User: The target is a bacterial asparaginase, and the binder is an antibody Fv. Where do they meet?

Target: MKLAVYSMGGTIDKVYFDDLSNYSVGEPQVRAILTQAGVDFDFSVTEVARKDSLYVTKTEREELRWLIAADPCPHVLVTHGTDTMTETAAVLANVPGKTIVLTGAMSPARFASSDAAFNIGCAVGAVWSQPPGVYIAMSGRVFAAGAVRKNRERGRFEAMEPAREDK

Starting antibody: VH: DVKLQESGGGLVQPGGSLKLSCAASGFTFSSYPMSWVRQTPEKRLEWVAYIRAIGDGTYYPDTVKGRFTISRDNAKNTLYLQMNSLKEDTAMYYCARTRFSDDDVYGMDVWGAGTTVTVSS VL: DIQMTQSPSSLSASLGGKVTITCKASQDISKYLAWYQHKPGKGPRLLIHYASKLAPGIPSRFSGSGSGRDYSFSISNLEPEDIATYYCLQMFILPTFGGGTKLEIK

The two are predicted to dock like this:
């Protein structure tokens, strides 16, 4: 069993370097989290972007889609900033034959109280159990990509009705 | 203004090696992924390698995987293709700038004029 | 791998006329398809990308359409400079080209 992991940066990878909340987005934290968890599968980590998700470009989302589509591995985990995770999920929706789960964190993985390890664990469980498709694993839930939004006031992801097709 | 120029082609025996170069000018080379594409004597075009803009990822079709290595030197604005264990690889080799912007260009938008590799005893 | 079946392999047409070339993909490629012109001694020239979008500087007498697996490319008002070989390319996944169409002007 093999898991292909793609990292797009975001809060999960933030490194704070003073007490005034100055930060940078550092290297992917997912490798350390999976290694510390002692997972029984092989995995690879490809860093596609290292930035706050508000600055991730459509070009970067399209390259990510192409890299995932070109990867022979059918089980894919994407770590991503939470603000625009749903936009990236929408770009990935046309990739056939793969189970793609996006996740991230509301606080940096380096914080003892971080949700990062929990969210990655949920996402790994989903990647092995869900049929081919695109999913977001956040807030203790696994959502189909088109059926979720970020509730910024409550700091969590919530179900929503899928966009209605006319006709 | 935007230009790609391949070099390093030539005649090589089966099992031999050859390294191609592609000099880039007129654009910010380090901002773009790059590809190598070849045209066979039968006039078929075949993609043979892709490299990400900063060089941290490379991709190949099965026909050349393990024998060809794409690399880049962003300080020198130069793309390379190391070809080993040459066999049915006679072709005109092109380098191409690759883009992923469906609002502007999605594809290989700038190509060189090519360099010829001939594998013959 | 996605196979691209391009038709016809060659064609001949008159100046000022119109030609149409087709490509069929072995699976849905979601409009990630481009069309190239290739002349001897030069590199391929991008004409159309994303199935129907003109590349910068390409005249509007070149056009493309299609979706799913089925794509078409047309040249209207043919000029002598249009003598070339034309290729489709999918970039939905690992790039693959059609077999090419050699255009002659009679």
């Amino acid at each position: 069993m093999k898991l292909a992991v793609y990292s797009m940066g975001g809060t999960i990878d933030k490194v704070y370097f003073d007490d005034l909340s100055n930060y940078s987005v550092g290297e992917p934290q997912v490798r350390a989290i999976l290694t510390q968890a002692g997972v029984d599968f092989d995995f690879s980590v490809t860093e596609v972007a290292r930035k706050d998700s508000l600055y991730v470009t459509k070009t970067e989302r399209e390259e990510l889609r192409w890299l995932i589509a070109a990867d022979p591995c059918p089980h894919v985990l994407v770590t991503h900033g939470t603000d625009t995770m749903t936009e990236t999920a929408a770009v990935l929706a046309n990739v056939p034959g793969k189970t793609i789960v996006l996740t991230g964190a509301m606080s940096p993985a380096r914080f003892a109280s971080s949700d990062a390890a929990f969210n990655i664990g949920c996402a790994v469980g989903a990647v092995w159990s869900q049929p081919p498709g695109v999913y977001i694993a956040m807030s203790g839930r696994v959502f189909a990509a088109g059926a979720v939004r970020k509730n910024r006031e409550r700091g969590r992801f919530e179900a929503m009705e899928p966009a209605r097709e006319d006709k | 203004d935007v230009k790609l120029q391949e070099s390093g082609g030539g005649l090589v025996q089966p099992g031999g090696s050859l390294k191609l170069s592609c000099a880039a000018s007129g654009f910010t080379f380090s901002s773009y992924p790059m590809s190598w594409v070849r045209q066979t004597p039968e006039k078929r075009l075949e993609w043979v390698a892709y490299i990400r803009a900063i060089g941290d990822g490379t991709y190949y079709p099965d026909t050349v995987k393990g024998r060809f290595t794409i690399s880049r030197d962003n300080a020198k604005n130069t793309l390379y293709l190391q070809m080993n264990s040459l066999k049915e690889d006679t072709a005109m080799y092109y380098c191409a700038r690759t883009r992923f912007s469906d609002d502007d260009v999605y594809g290989m938008d700038v190509w060189g004029a090519g360099t010829t590799v001939t594998v013959s005893s | 791998d996605i196979q691209m079946t391009q038709s016809p392999s060659s064609l001949s047409a008159s100046l000022g006329g119109k030609v149409t070339i087709t490509c069929k993909a072995s699976q849905d490629i979601s409009k990630y398809l481009a069309w190239y012109q290739h002349k001897p001694g030069k590199g391929p020239r991008l004409l159309i990308h994303y199935a129907s979008k003109l590349a910068p500087g390409i005249p509007s007498r070149f056009s493309g359409s299609g979706s799913g697996r089925d794509y078409s490319f047309s040249i209207s008002n043919l000029e002598p400079e249009d003598i070339a070989t034309y290729y489709c390319l999918q970039m939905f996944i690992l790039p693959t080209f059609g077999g090419g169409t050699k255009l002659e002007i009679k």

Model: The site centres on the target's helical stretch from Lys58 to Ala70, flanked by Glu47, Val48, Asn94 and Pro96. Every structure and binding outcome here is computed, not measured. Antibody residues are marked heavy or light, and all others belong to the target. Numbering runs sequentially along each chain, without an antibody scheme. Each step is compared with the parent sequence, the best design so far.

User: What does isoleucine in place of heavy Phe100 do?

Model: The phenylalanine lies against Glu62, Glu63 and Trp66. Predicted affinity falls with this mutation. Isoleucine reaches only Trp66, suggesting that a branched side chain covers this helix less well than a flat ring.

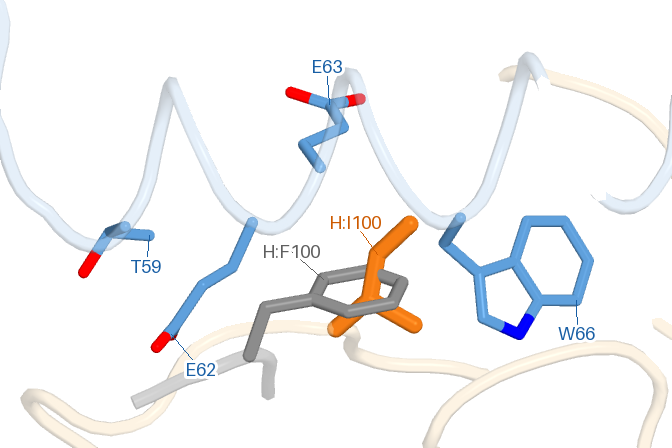
Isoleucine (orange) in place of heavy Phe100 (gray), with target Glu62, Glu63 and Trp66 in blue. The close-ups each come from a single predicted structure, whose polar contacts are dashed; some don't hold up in repeat predictions, and the text doesn't count them.

User: And tyrosine in place of heavy Phe100?

Model: Starting from the same ring contacts, predicted affinity again falls. Tyrosine keeps Glu62 and Trp66 but trades Glu63 for Thr59, while heavy Arg52 loses its hydrogen bond to the Glu47 backbone. The added hydroxyl probably shifts the fit, so phenylalanine stays.

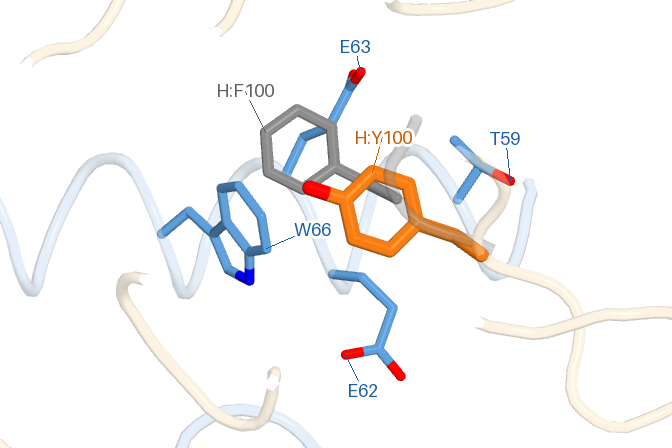
Tyrosine in place of heavy Phe100, with target Thr59, Glu62, Glu63 and Trp66.

User: What about serine in place of heavy Pro33?

Model: The proline only grazes Glu63. Predicted affinity is about unchanged, and proline remains. Serine does form a hydrogen bond to Glu63, but that may only repay the cost of stripping water from both partners.

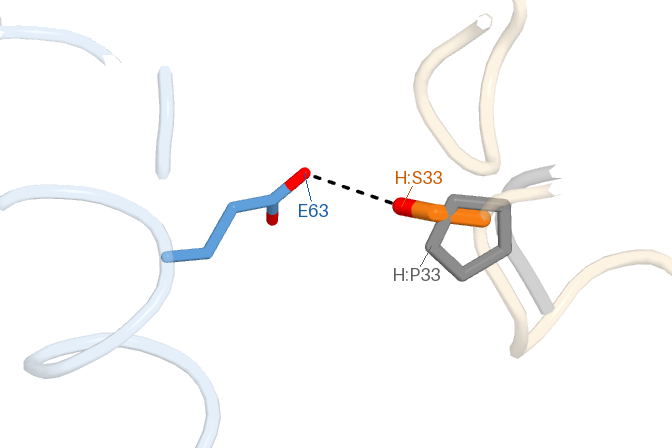
Serine in place of heavy Pro33, with target Glu63.

User: How does leucine in place of light Phe92 fare?

Model: The ring rests on Asn94 and Pro96, and the residue's backbone hydrogen-bonds to Arg65. Predicted affinity holds roughly level, so the parent sequence stands. Leucine keeps the backbone bond and Asn94 but loses Pro96. Added packing by heavy Arg52 and heavy Tyr59 may compensate.

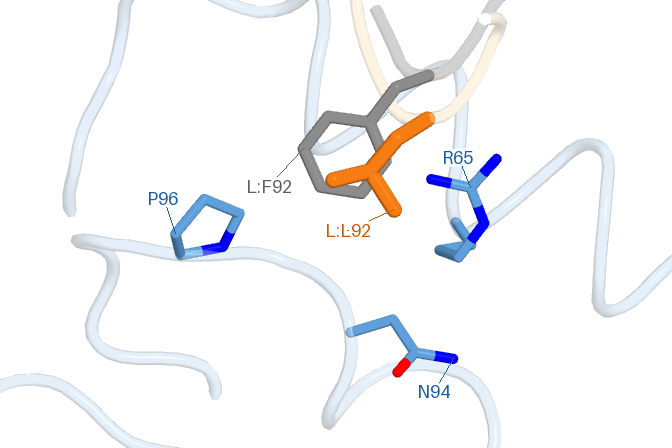
Leucine in place of light Phe92, with target Arg65, Asn94 and Pro96.

User: What happens with glutamate in place of heavy Tyr106?

Model: The tyrosine sits against Glu62 and hydrogen-bonds to Arg65. Predicted affinity falls, and the mutation is dropped. Glutamate finds no lasting contact, and the salt bridge from heavy Asp102 to Lys58 disappears. Although an acid could pair with Arg65, nearby Glu62 probably repels it.

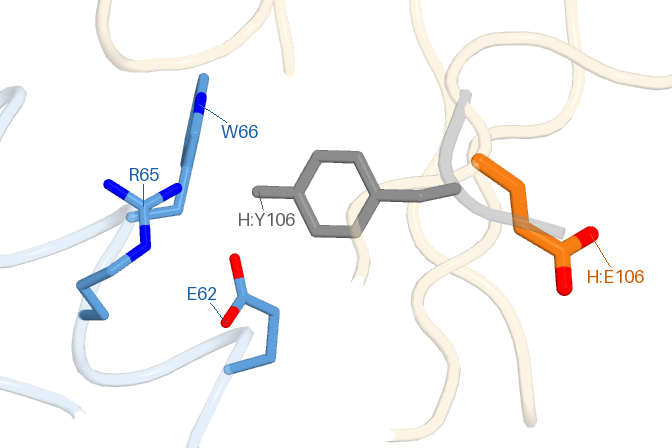
Glutamate in place of heavy Tyr106, with target Glu62, Arg65 and Trp66.

User: And asparagine in place of heavy Ser101?

Model: This serine in CDR-H3, the third heavy-chain binding loop, just brushes Thr59. Predicted affinity rises, and the mutation joins the parent sequence. Asparagine settles against Lys58, as does heavy Asp103, and the backbone of heavy Asp102 gains a hydrogen bond to Glu62. Light Tyr32 lets go of Glu62, and light Phe92 of Asn94. A better-seated heavy loop seems to outweigh those losses.

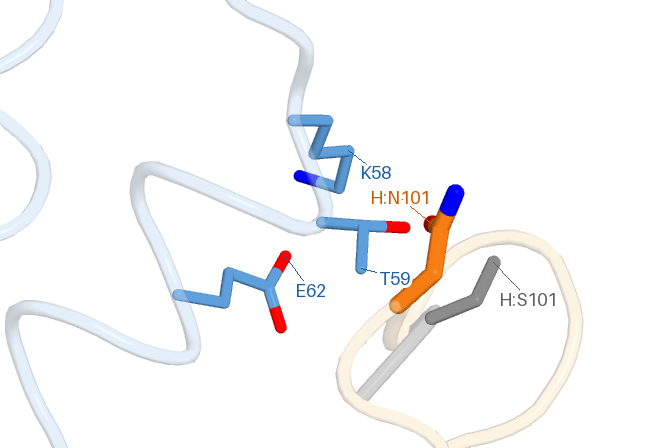
Asparagine in place of heavy Ser101, with target Lys58, Thr59 and Glu62.

User: What does threonine in place of light Met91 do?

Model: The methionine has only marginal contact with Arg65 and Trp66. Predicted affinity falls sharply, so methionine stays. Threonine is similarly remote, and its own contacts do not explain the drop. Elsewhere, heavy Asp102 loses its backbone bond, and light Tyr32 returns to Glu62. Methionine may support the binding loops from within.

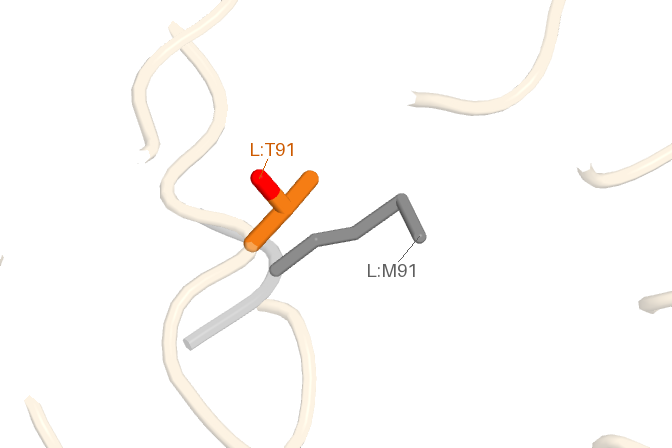
Threonine in place of light Met91, with no target residue near enough to draw.

User: What about arginine in place of heavy Asp103?

Model: In the parent sequence, this aspartate lies against Lys58 and forms a salt bridge with it. The step brings a fall in predicted affinity. Arginine has no stable target partner, heavy Asn101 leaves Lys58, and the backbone bond to Glu62 goes. Repulsion between arginine and lysine is a likely contributor.

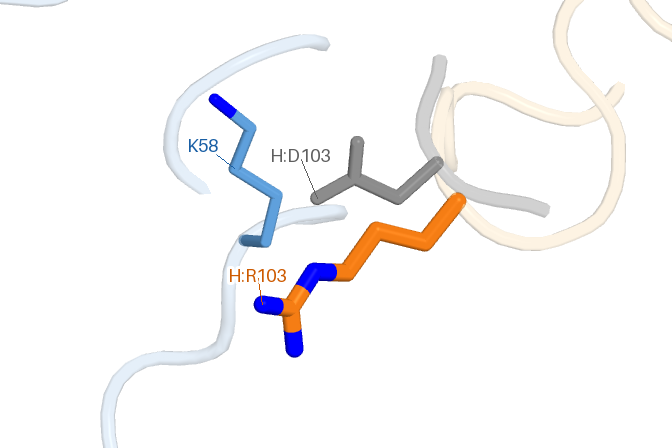
Arginine in place of heavy Asp103, with target Lys58.

User: And tyrosine in place of heavy Asp103?

Model: The starting point is the same pairing with Lys58. Predicted affinity falls here too, so aspartate is retained. Tyrosine makes no persistent contact, and the backbone bond to Glu62 is again lost. Since a neutral residue also does worse, the negative charge itself appears useful.

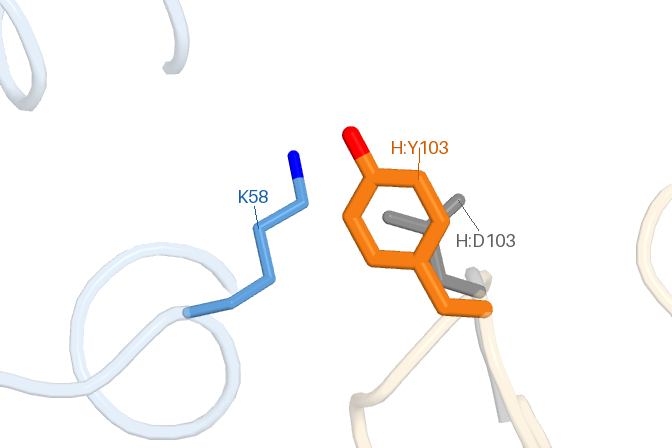
Tyrosine in place of heavy Asp103, with target Lys58.

User: How does threonine in place of light Ser30 fare?

Model: The serine, in CDR-L1, skims Asn94. Predicted affinity falls, leaving the parent sequence as it is. Threonine sits more firmly against Asn94, but heavy Asp102 loses its backbone bond to Glu62, which bonds to light Tyr32 instead. Closer contact at the edge may disturb the heavy loop's fit.

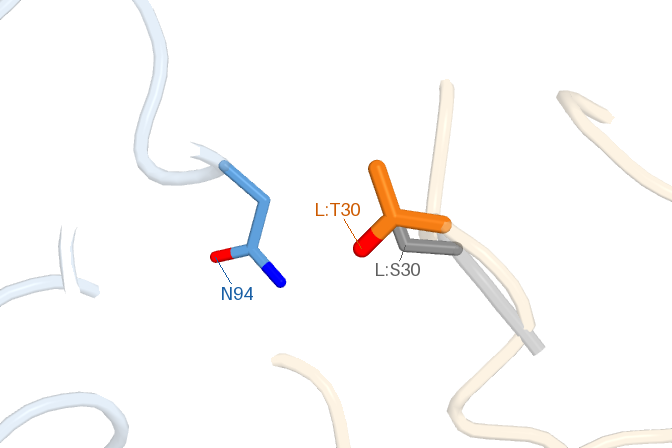
Threonine in place of light Ser30, with target Asn94.

User: What happens with aspartate in place of heavy Asn101?

Model: The asparagine leans on Lys58. With aspartate, predicted affinity falls, so asparagine is kept. Like the original serine, aspartate merely brushes Thr59, and the neighbouring backbone bond to Glu62 is absent. Serine may be too short, while another acid may be repelled by heavy Asp102, heavy Asp103 and the target's Glu62.

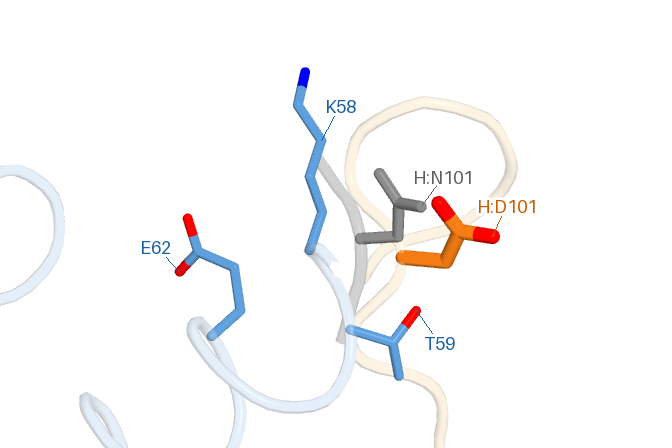
Aspartate in place of heavy Asn101, with target Lys58, Thr59 and Glu62.

User: What about serine in place of light Ile93?

Model: The isoleucine, in CDR-L3, touches Ala69 and Ala70, and its backbone hydrogen-bonds to Trp66. Predicted affinity rises, making this the new parent sequence. Serine keeps the backbone bond and Ala69 but gives up Ala70, and light Leu94 loses contact with Trp66. These contacts do not explain the gain, though a smaller side chain might ease crowding.

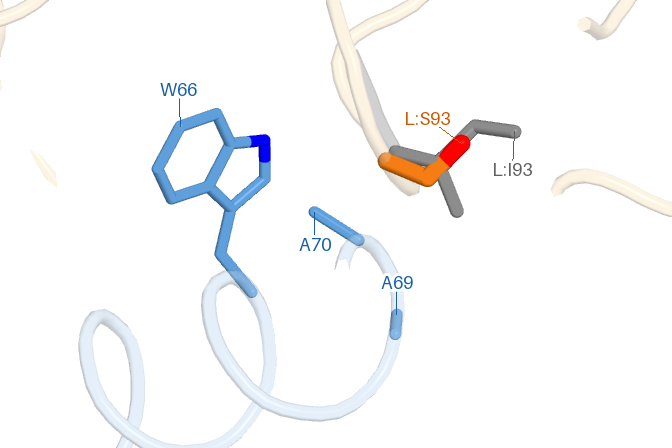
Serine in place of light Ile93, with target Trp66, Ala69 and Ala70.

User: And phenylalanine in place of light Tyr32?

Model: The tyrosine now rests against Arg65 without its original hydrogen bond to Glu62. Predicted affinity hardly moves, and tyrosine stays. Phenylalanine makes the same contact, so the hydroxyl looks dispensable in this parent sequence.

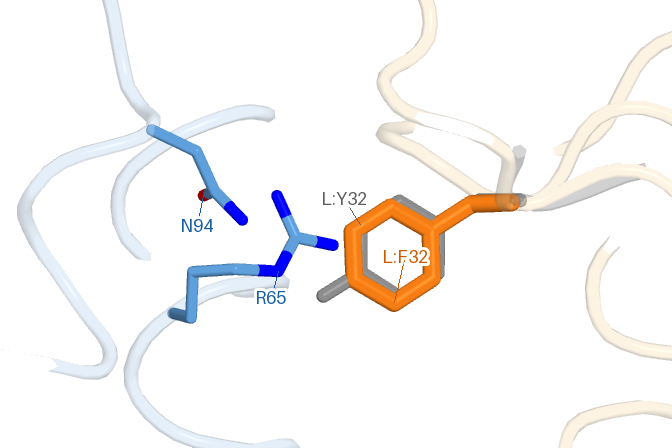
Phenylalanine in place of light Tyr32, with target Arg65 and Asn94.

User: What does phenylalanine in place of heavy Tyr50 do?

Model: This CDR-H2 tyrosine hydrogen-bonds to Glu63 and lies against Trp66. There is no clear change in predicted affinity, and the mutation is not adopted. Phenylalanine keeps Trp66 but cannot make the bond. Either that bond is worth little, or new contacts, such as a hydrogen bond from heavy Asn101 to Thr59, offset its loss.

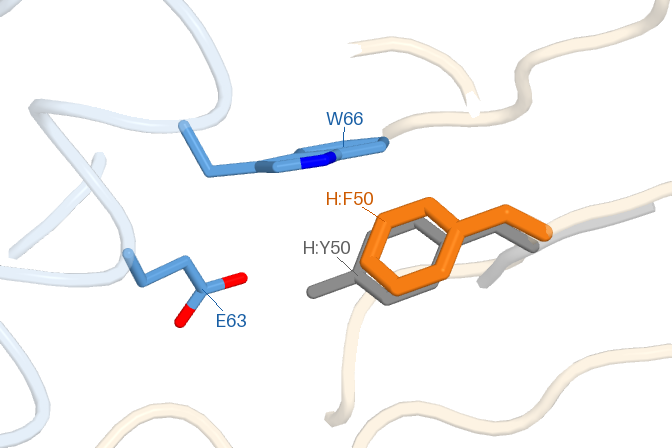
Phenylalanine in place of heavy Tyr50, with target Glu63 and Trp66.

User: How does leucine in place of heavy Asp102 fare?

Model: The aspartate forms a salt bridge with Lys58 and a backbone bond to Glu62, but also sits near that glutamate's negative charge. Predicted affinity stays about level, so aspartate remains. Leucine loses both bonds and nestles against Glu62, while light Tyr32 gains hydrogen bonds to Glu62 and Arg65. These contacts and reduced repulsion plausibly balance the losses, so the backbone bond does not appear essential.

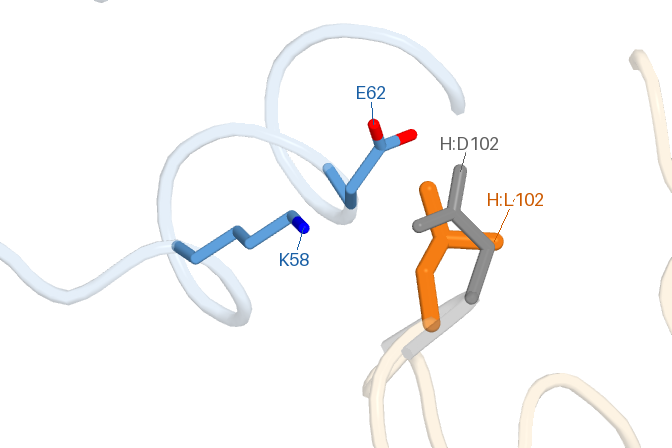
Leucine in place of heavy Asp102, with target Lys58 and Glu62.

User: What about lysine in place of heavy Arg52?

Model: The arginine forms a salt bridge with Glu63 and hydrogen-bonds to the backbones of Glu47 and Val48. Predicted affinity falls, and arginine is kept. Lysine holds Glu63 and Val48 but misses Glu47. Despite some new packing elsewhere, heavy Asp102 loses its backbone bond and heavy Asp103 its snug fit on Lys58. Arginine's broad, forked tip probably spans partners that lysine's amine cannot.

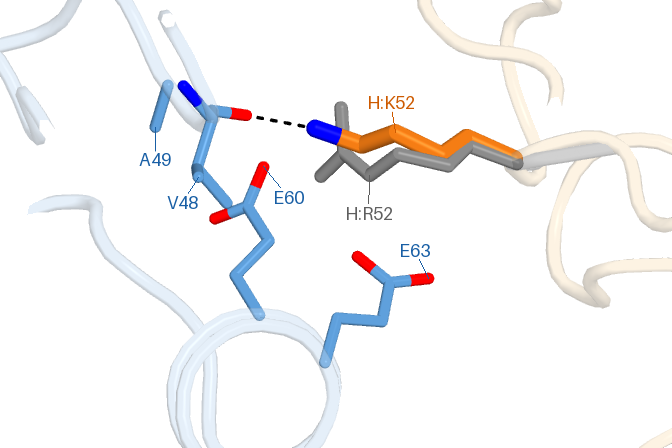
Lysine in place of heavy Arg52, the old antibody overlaid on the new pose, with target Val48, Ala49, Glu60 and Glu63.

User: Which design comes out best overall?

Model: It carries asparagine in place of heavy Ser101 and serine in place of light Ile93. Its predicted affinity is far above that of the starting antibody, and its interface is modelled with confidence.

Final antibody: VH: DVKLQESGGGLVQPGGSLKLSCAASGFTFSSYPMSWVRQTPEKRLEWVAYIRAIGDGTYYPDTVKGRFTISRDNAKNTLYLQMNSLKEDTAMYYCARTRFNDDDVYGMDVWGAGTTVTVSS VL: DIQMTQSPSSLSASLGGKVTITCKASQDISKYLAWYQHKPGKGPRLLIHYASKLAPGIPSRFSGSGSGRDYSFSISNLEPEDIATYYCLQMFSLPTFGGGTKLEIK

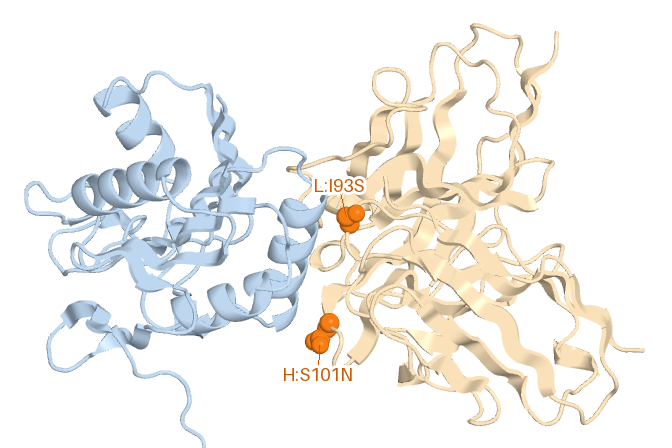
The final complex, with the target pale blue, the antibody pale orange, and the heavy Asn101 and light Ser93 side chains as orange spheres.

User: So what does this target want from a binder?

Model: The predictions favor aromatic rings along the helix: heavy Phe100 across Glu62, Glu63 and Trp66, and heavy Tyr106 at Glu62 and Arg65. At heavy 50 and light 32, tyrosine and phenylalanine serve about equally, as do phenylalanine and leucine at light 92.

They also favor precisely placed polar groups. Heavy Arg52 links Glu63 to the backbone of Glu47 and Val48, while Lys58 is best met by a neutral amide at heavy 101 and an acid at heavy 103. In CDR-L3, whose backbone bonds to Arg65 and Trp66, they prefer a small serine at light 93 and methionine at light 91, however little that methionine touches the target.

They argue against isoleucine or tyrosine at heavy 100, acids at heavy 101 or heavy 106, arginine or tyrosine at heavy 103, lysine at heavy 52, and threonine at light 30 or especially light 91. An extra contact does not by itself raise predicted affinity, so each mutation is best judged by its effect on the whole interface.